# Side-chain swaps in a nanobody against a PemK/MazF family toxin

Target, a bacterial type II toxin-antitoxin system PemK/MazF family toxin: MRRIVRGEVWIVDLGYQGKIRPCVVISQEPEDIDRDLRTVAPFTTQPRRSRFEVPLDVPALSREKSVVDAQNLMTTTSSKFLRKVGRLSGVQLDEVCAAARAWLEL

Starting nanobody: QVQLVESGGALVQPGGSLRLSCAASGFTVGDYLMRWYRQAPGKEREWVAYIFNEGGLISYEDSVKGRFTISRDDARNTVYLQMNSLKPEDTAVYYCAKDGLTGDGYTPDSWGQGTQVTVSS

This is the structural model for those sequences.
């Protein structure tokens, strides 16, 4: 399996209409017996100021503000991960995961 | 200067085959996500396929899977679309596109002029 590590930011094919968006990986790496899946939270440039959105700056993506939509979690296979473009700091990742946990009531 | 020039569009009969070419200049096709789109009269432009060199990733819109093949020739800096089992609904202007990376991810930032494909008896 390809190495796609929690906290990394990847450009991911969303599986619809050729849409390809930056996403942060929030799941752990699967072992060989597990399914080849990763759960991600996408970035958006159209924020709604939801409490489940996390403003982040990832230098490789844009000079514009970027926001992670932790409500819109997606799970897909490693073949949909096109290019690694960065990695969140521990603090940034904690914020994204806290928003995702709050959304899911976990 | 980035340029994309499509060619190979023609009038073909249903069931026929056609190969489109997209000659690129001003950049190396292997370094970018390259796409084919098409636009039928009175319809919105729709995505057909992409090819991305990192990992050799290729994807197709559902209605063309198994009939169309996207490929790339790095030595000629050219992207191809092989279209087999053509149907009247494949009639459209076909566009080649190069993606750029923005805060919205990979989206087309350069387009060719298009080449007309007509599938008709």

The site lay mainly on target strands and loops. Nanobody Arg35 hydrogen-bonded to the backbone of target Gly18, and framework Trp47 rested against target Gln17 and Gly18. In CDR2, Tyr50 met target Asp13 and Ile20, while Phe52 and Leu57 covered target Leu82. In CDR3, Leu101 touched target Ile11, Asp104 hydrogen-bonded to target Arg21 and Thr45, and Tyr106 engaged target Ile11, Ile20 and Arg83.

All structures and binding effects described here were computed rather than measured and, however plausible, remain predictions. Numbering is sequential along each chain and follows no antibody scheme. Each mutant was built on the current lead, the best-ranked nanobody up to that point.

## 1. N53E/L57K

N53E/L57K ranked better than the start and became the current lead. Asn53 had made no lasting contact, whereas Glu53 formed a salt bridge with target Arg83. Lys57 lay against target Leu82 as leucine had, probably through its aliphatic stem. Nanobody Asp104 gained a hydrogen bond to the backbone of target Thr45 but neared the like-charged target Glu64, and nanobody Leu101 left target Ile11. The salt bridge may have helped, but neither swap was tested alone.

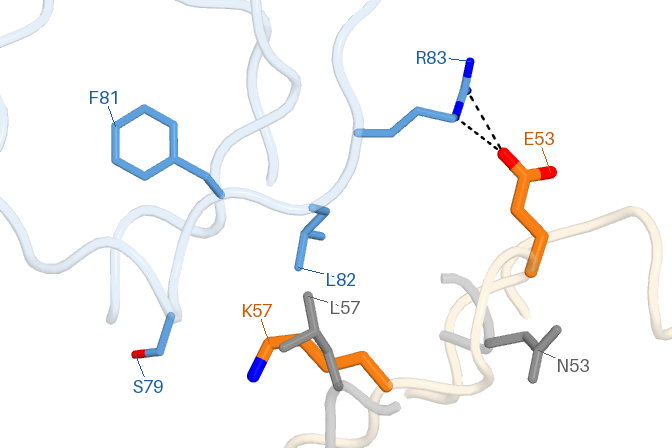
N53E/L57K beside target Ser79, Leu82 and Arg83, with old side chains gray, new ones orange and target residues blue. The close-ups each come from a single predicted structure, whose polar contacts are dashed; a bond that most other predictions lack is treated as absent in the text.

## 2. I58T

Predicted affinity rose with I58T, which was carried forward. Neither side chain made steady contact with the target, so any effect was presumably indirect. Nanobody Lys57 gained a hydrogen bond to the backbone of target Ser79, while nanobody Asp104 gained one to target Thr44 and drew away from target Glu64.

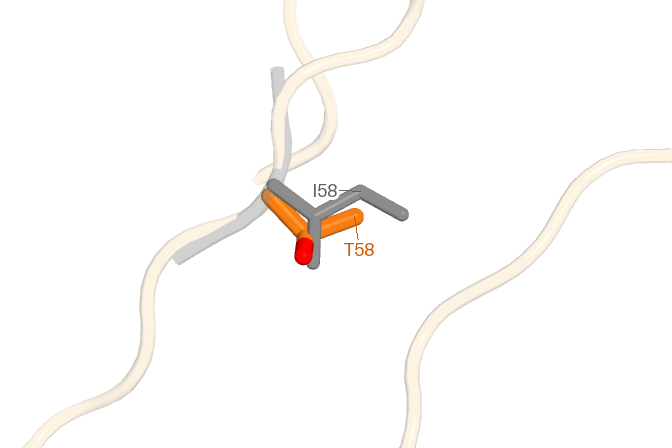
I58T, with no target residue near enough to be drawn.

## 3. G30S/F52Y

The G30S/F52Y mutant ranked far worse than the current lead. Gly30 had no regular partner, while Phe52 had lain against target Leu82 and Arg83. An added hydroxyl may have fitted poorly there, but the complex could not be modelled reliably and either swap could have been responsible.

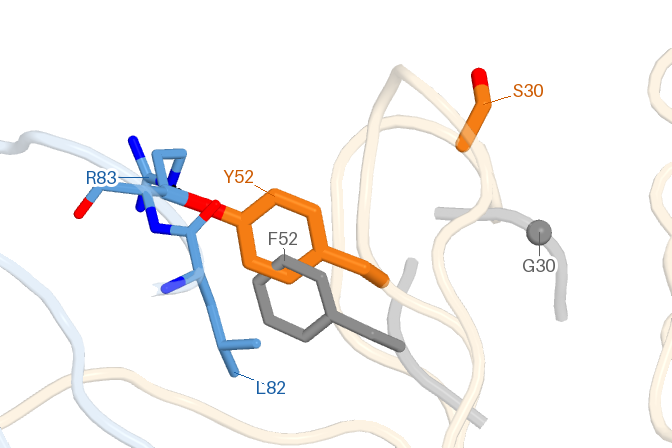
G30S/F52Y with target Leu82 and Arg83.

## 4. S59R/G105L

S59R/G105L left predicted affinity about level and was not kept. Both original residues had only grazed the target. Arg59 formed a salt bridge with target Asp13 but also pressed against the positive target Lys80, and Leu105 reached target Leu61. Nanobody Asp104 lost hydrogen bonds to target Thr44 and Thr45, so gains and losses may have cancelled.

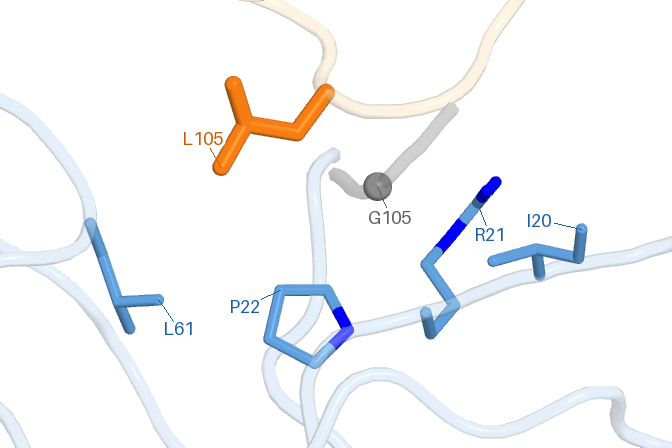
G105L with target Ile20, Arg21, Pro22 and Leu61.

## 5. L101M/G103L

With L101M/G103L the ranking was essentially unchanged, and the current lead stayed. Met101 gave up the contact Leu101 had with target Leu61, while Leu103 settled against target Pro22 and Leu61. One nonpolar contact seemed to stand in for another. Modest new packing elsewhere came with lost hydrogen bonds to target Thr44 and the backbone of target Ile20.

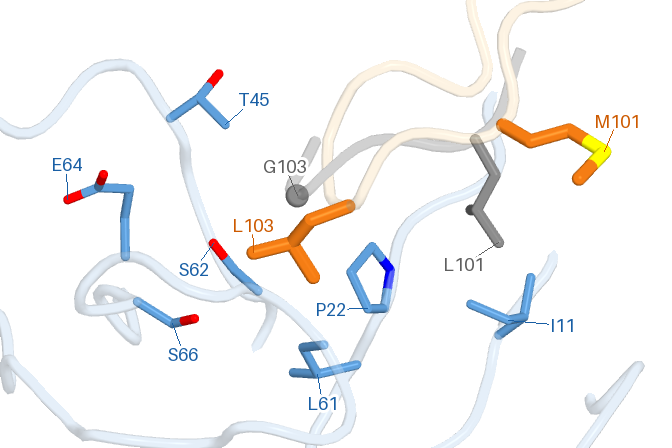
L101M/G103L with target Ile11, Pro22, Thr45, Leu61 and Glu64.

## 6. R35S/D104A

R35S/D104A brought a large predicted loss. Arg35 had hydrogen-bonded to the backbone of target Gly18, and Asp104 to target Thr44 and Thr45. Serine was probably too short to replace arginine, and alanine has no polar side chain. No dependable structure emerged, and the two effects could not be separated.

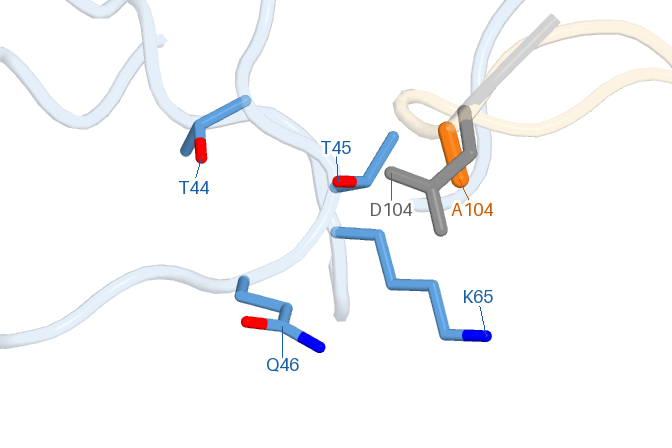
D104A with target Thr44, Thr45, Gln46 and Lys65.

## 7. L33I/Y50G

Predicted affinity fell sharply for L33I/Y50G, and its placement on the target was uncertain. Leu33 had only brushed target Ile20, but Tyr50 had covered target Asp13 and Ile20 and hydrogen-bonded to the aspartate. Glycine removed both ring and hydroxyl, a likely cost, although Ile33 may have contributed.

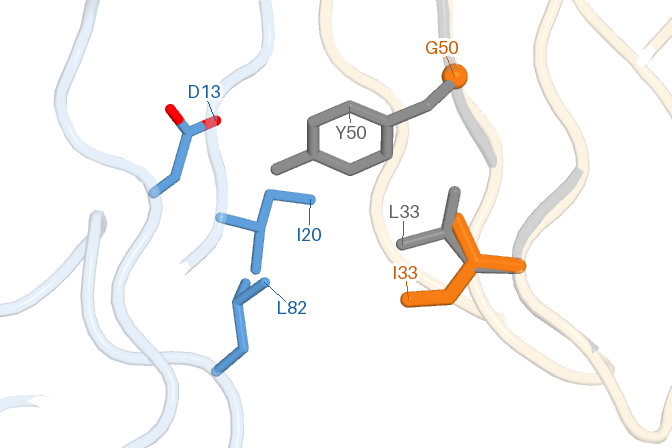
L33I/Y50G laid onto the current lead's pose, with target Asp13, Ile20 and Leu82.

## 8. F52W/L101W

F52W/L101W ranked far worse. Phe52 had fitted against target Leu82 and Arg83, and Leu101 against target Leu61. Tryptophan kept both positions hydrophobic but enlarged them, so crowding at one or both was possible. The modelled complex was too uncertain to confirm this.

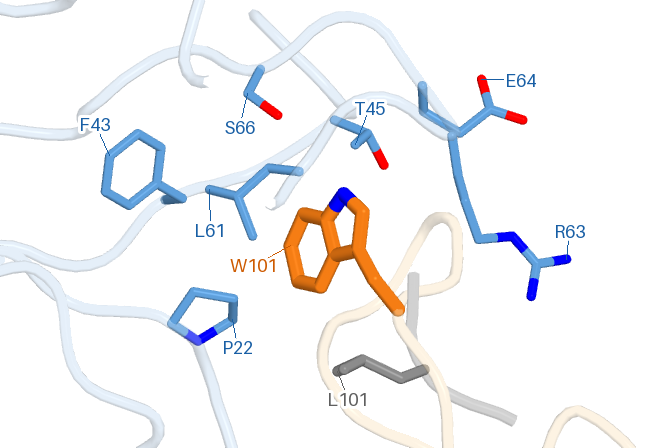
L101W with target Pro22, Phe43, Thr45, Leu61 and Glu64.

## 9. R35S/Y106F

A large predicted loss followed R35S/Y106F, with no well-defined binding mode. The mutant again lacked the arginine that reached target Gly18. Phe106 retained a ring suited to target Ile11 and Ile20, but not the hydroxyl that presumably bonded to target Arg83. Either change could have mattered.

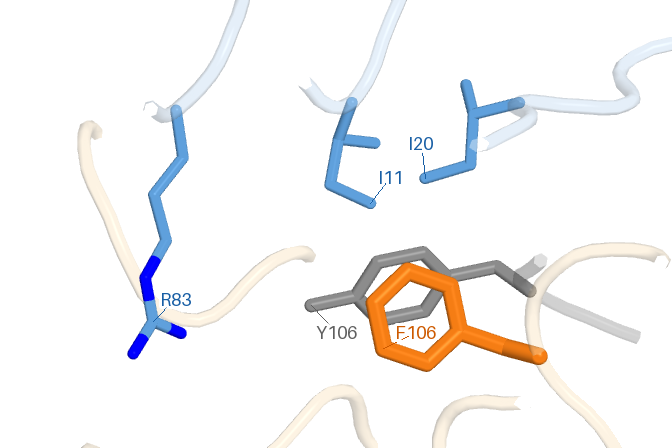
Y106F with target Ile11, Ile20 and Arg83.

## 10. Y50T

Y50T alone ranked far worse and could not be placed with confidence. Threonine has a hydroxyl but is much shorter than tyrosine, so it probably could neither reach target Asp13 nor cover target Ile20. This need for a long aromatic side chain also fitted the result with Gly50 in mutant 7.

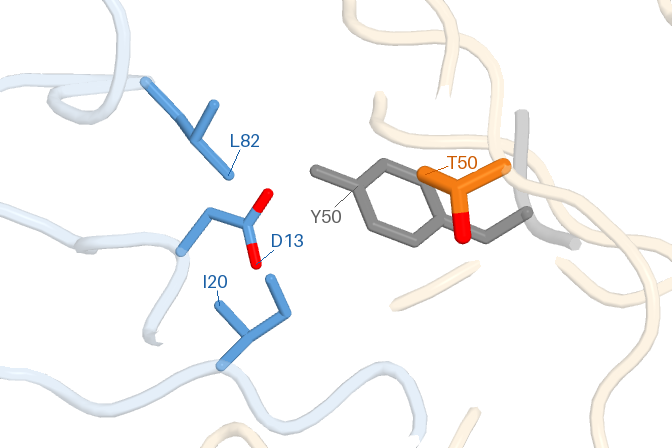
Y50T with target Asp13, Ile20 and Leu82.

## 11. E54L/D104E

Predicted affinity fell with E54L/D104E. In the current lead, Glu54 had formed a salt bridge with target Arg83, whereas Leu54 found no stable partner. Glu104 still touched target Thr45 but lost the aspartate's hydrogen bonds to target Thr44 and Thr45, perhaps because the extra methylene misplaced its carboxylate. Either loss could have lowered the ranking.

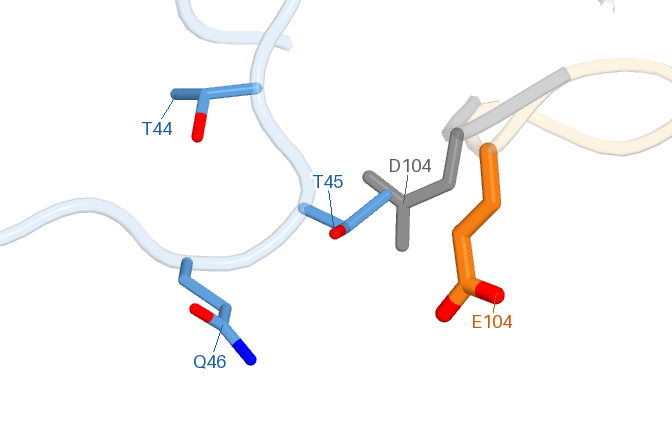
D104E with target Thr44, Thr45 and Gln46.

## 12. F52I

The single swap F52I caused a large predicted loss and gave no trustworthy complex. Isoleucine is nonpolar like phenylalanine, but branched and shorter. The result suggested that the surface formed by target Leu82 and Arg83 called for a flat ring as well as hydrophobicity.

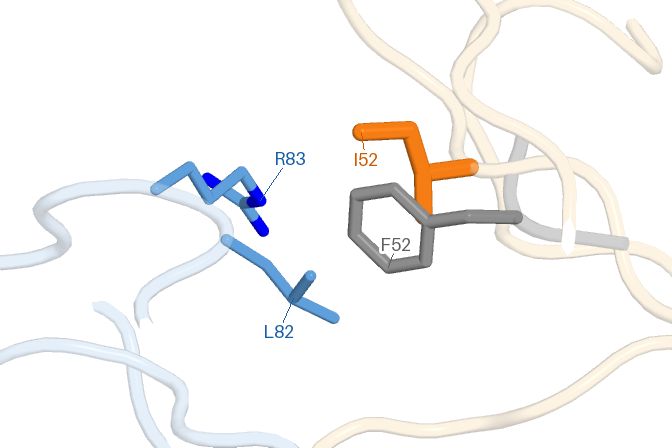
F52I with target Leu82 and Arg83.

## 13. S59R

By itself, S59R ranked far worse, and its contacts could not be assigned reliably. Ser59 had only skimmed target Asp13, and arginine may have been crowded or repelled by target Lys80. Yet the same swap had been tolerated alongside G105L in mutant 4. Leu105 apparently compensated, though the contacts did not establish how.

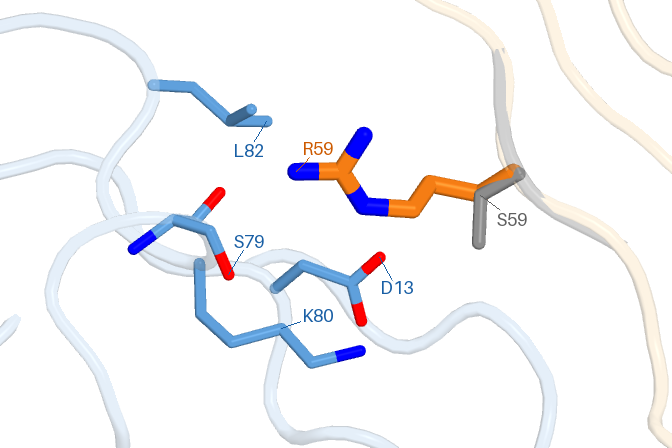
S59R laid onto the current lead's pose, with target Asp13, Ser79, Lys80 and Leu82.

## 14. G103A

G103A gave a predicted gain, and this mutant became the current lead. Like glycine, Ala103 made only glancing contact with target residues including Pro22, Phe43, Val58 and Leu61. Nanobody Asp104 also lost its hydrogen bond to target Thr44, so the contacts did not explain the gain. The methyl may have stiffened CDR3 or filled a little space without the bulk of the leucine in mutant 5.

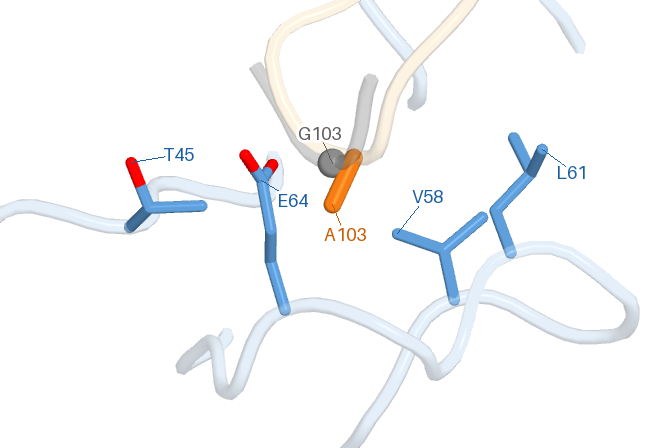
G103A with target Thr45, Val58, Leu61 and Glu64.

## 15. F52D

With F52D, predicted affinity fell steeply. Asp52 formed a salt bridge with target Arg83, but the ring's packing against target Leu82 and Arg83 was gone, and nanobody Leu101 left target Leu61. A charge pair apparently could not replace the aromatic surface.

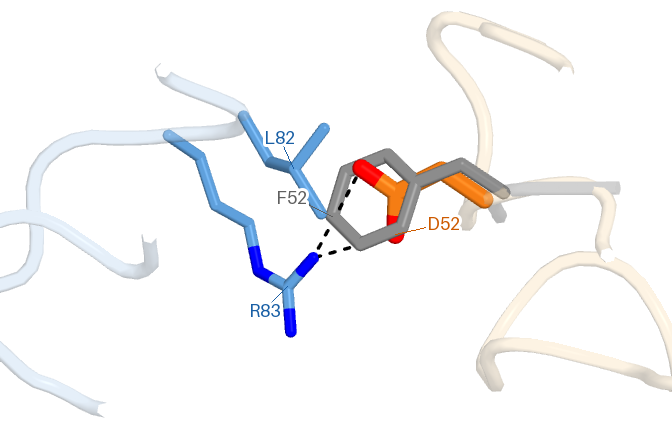
F52D with target Leu82 and Arg83.

## 16. L33I

L33I ranked worse than the current lead. Both isomers made only marginal contact with target Ile20, but nanobody Leu101 lost its contact with target Leu61. Branching nearer the backbone may have disturbed CDR3 indirectly. The loss was milder than that of mutant 7, which also lacked Tyr50.

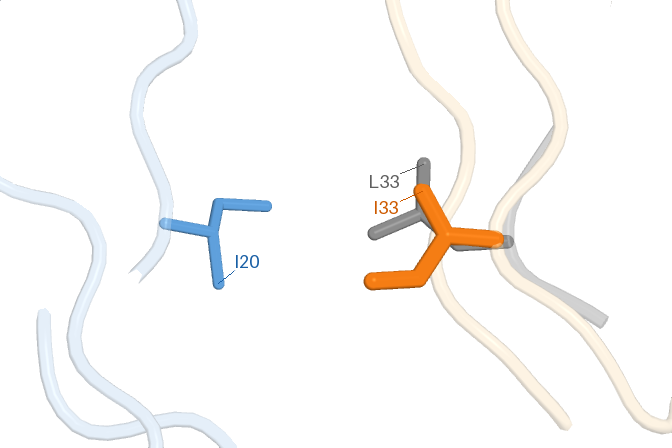
L33I with target Ile20.

## 17. L33K/R35Q

L33K/R35Q produced a large predicted loss and no convincing bound structure. Lys33 put a charge where leucine had bordered the nonpolar target Ile20. Gln35, shorter than arginine and neutral, may have missed the backbone of target Gly18. The share due to each swap was unresolved.

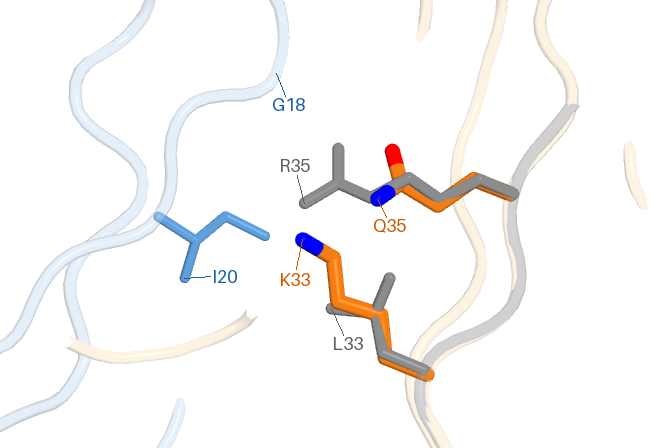
L33K/R35Q laid onto the current lead's pose, with target Gly18 and Ile20.

## The final design and what the target favored

The best design was mutant 14, which carried N53E/L57K/I58T/G103A. It ranked far better than the start, and its interface was predicted with confidence.

Final nanobody: QVQLVESGGALVQPGGSLRLSCAASGFTVGDYLMRWYRQAPGKEREWVAYIFEEGGKTSYEDSVKGRFTISRDDARNTVYLQMNSLKPEDTAVYYCAKDGLTADGYTPDSWGQGTQVTVSS

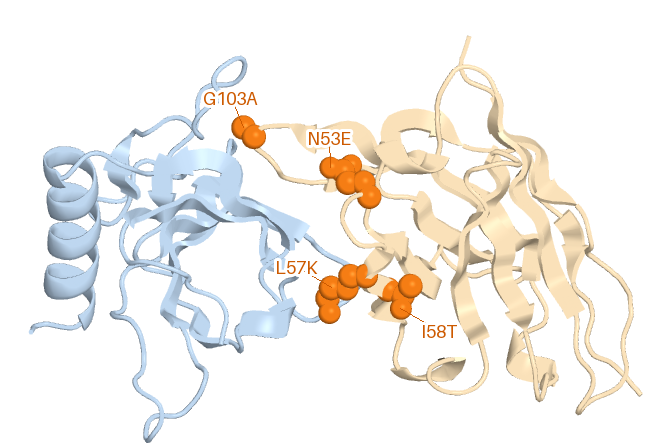
The whole final complex, with the target pale blue, the nanobody pale orange and side chains that differ from the start as orange spheres.

The predictions favored aromatic side chains over the target's strands. Single swaps gave the clearest support to nanobody Tyr50, against target Asp13 and Ile20, and nanobody Phe52, against target Leu82 and Arg83. Nanobody Arg35, Asp104 and Tyr106 supplied hydrogen bonds to target Gly18, Thr45 and Arg83 respectively, though each was changed only in double mutants. Nanobody Leu101 and the untested Trp47 added packing.

Around this core, the predictions favored a nanobody with Glu53 facing target Arg83 together with Lys57 beside target Ser79 and Leu82, plus Thr58, a small Ala103 and the original Leu33. They argued against shortening Tyr50, trading Phe52 for a branched or acidic residue, introducing Arg59 alone and, less certainly, removing the hydrogen-bonding groups at 35, 104 or 106.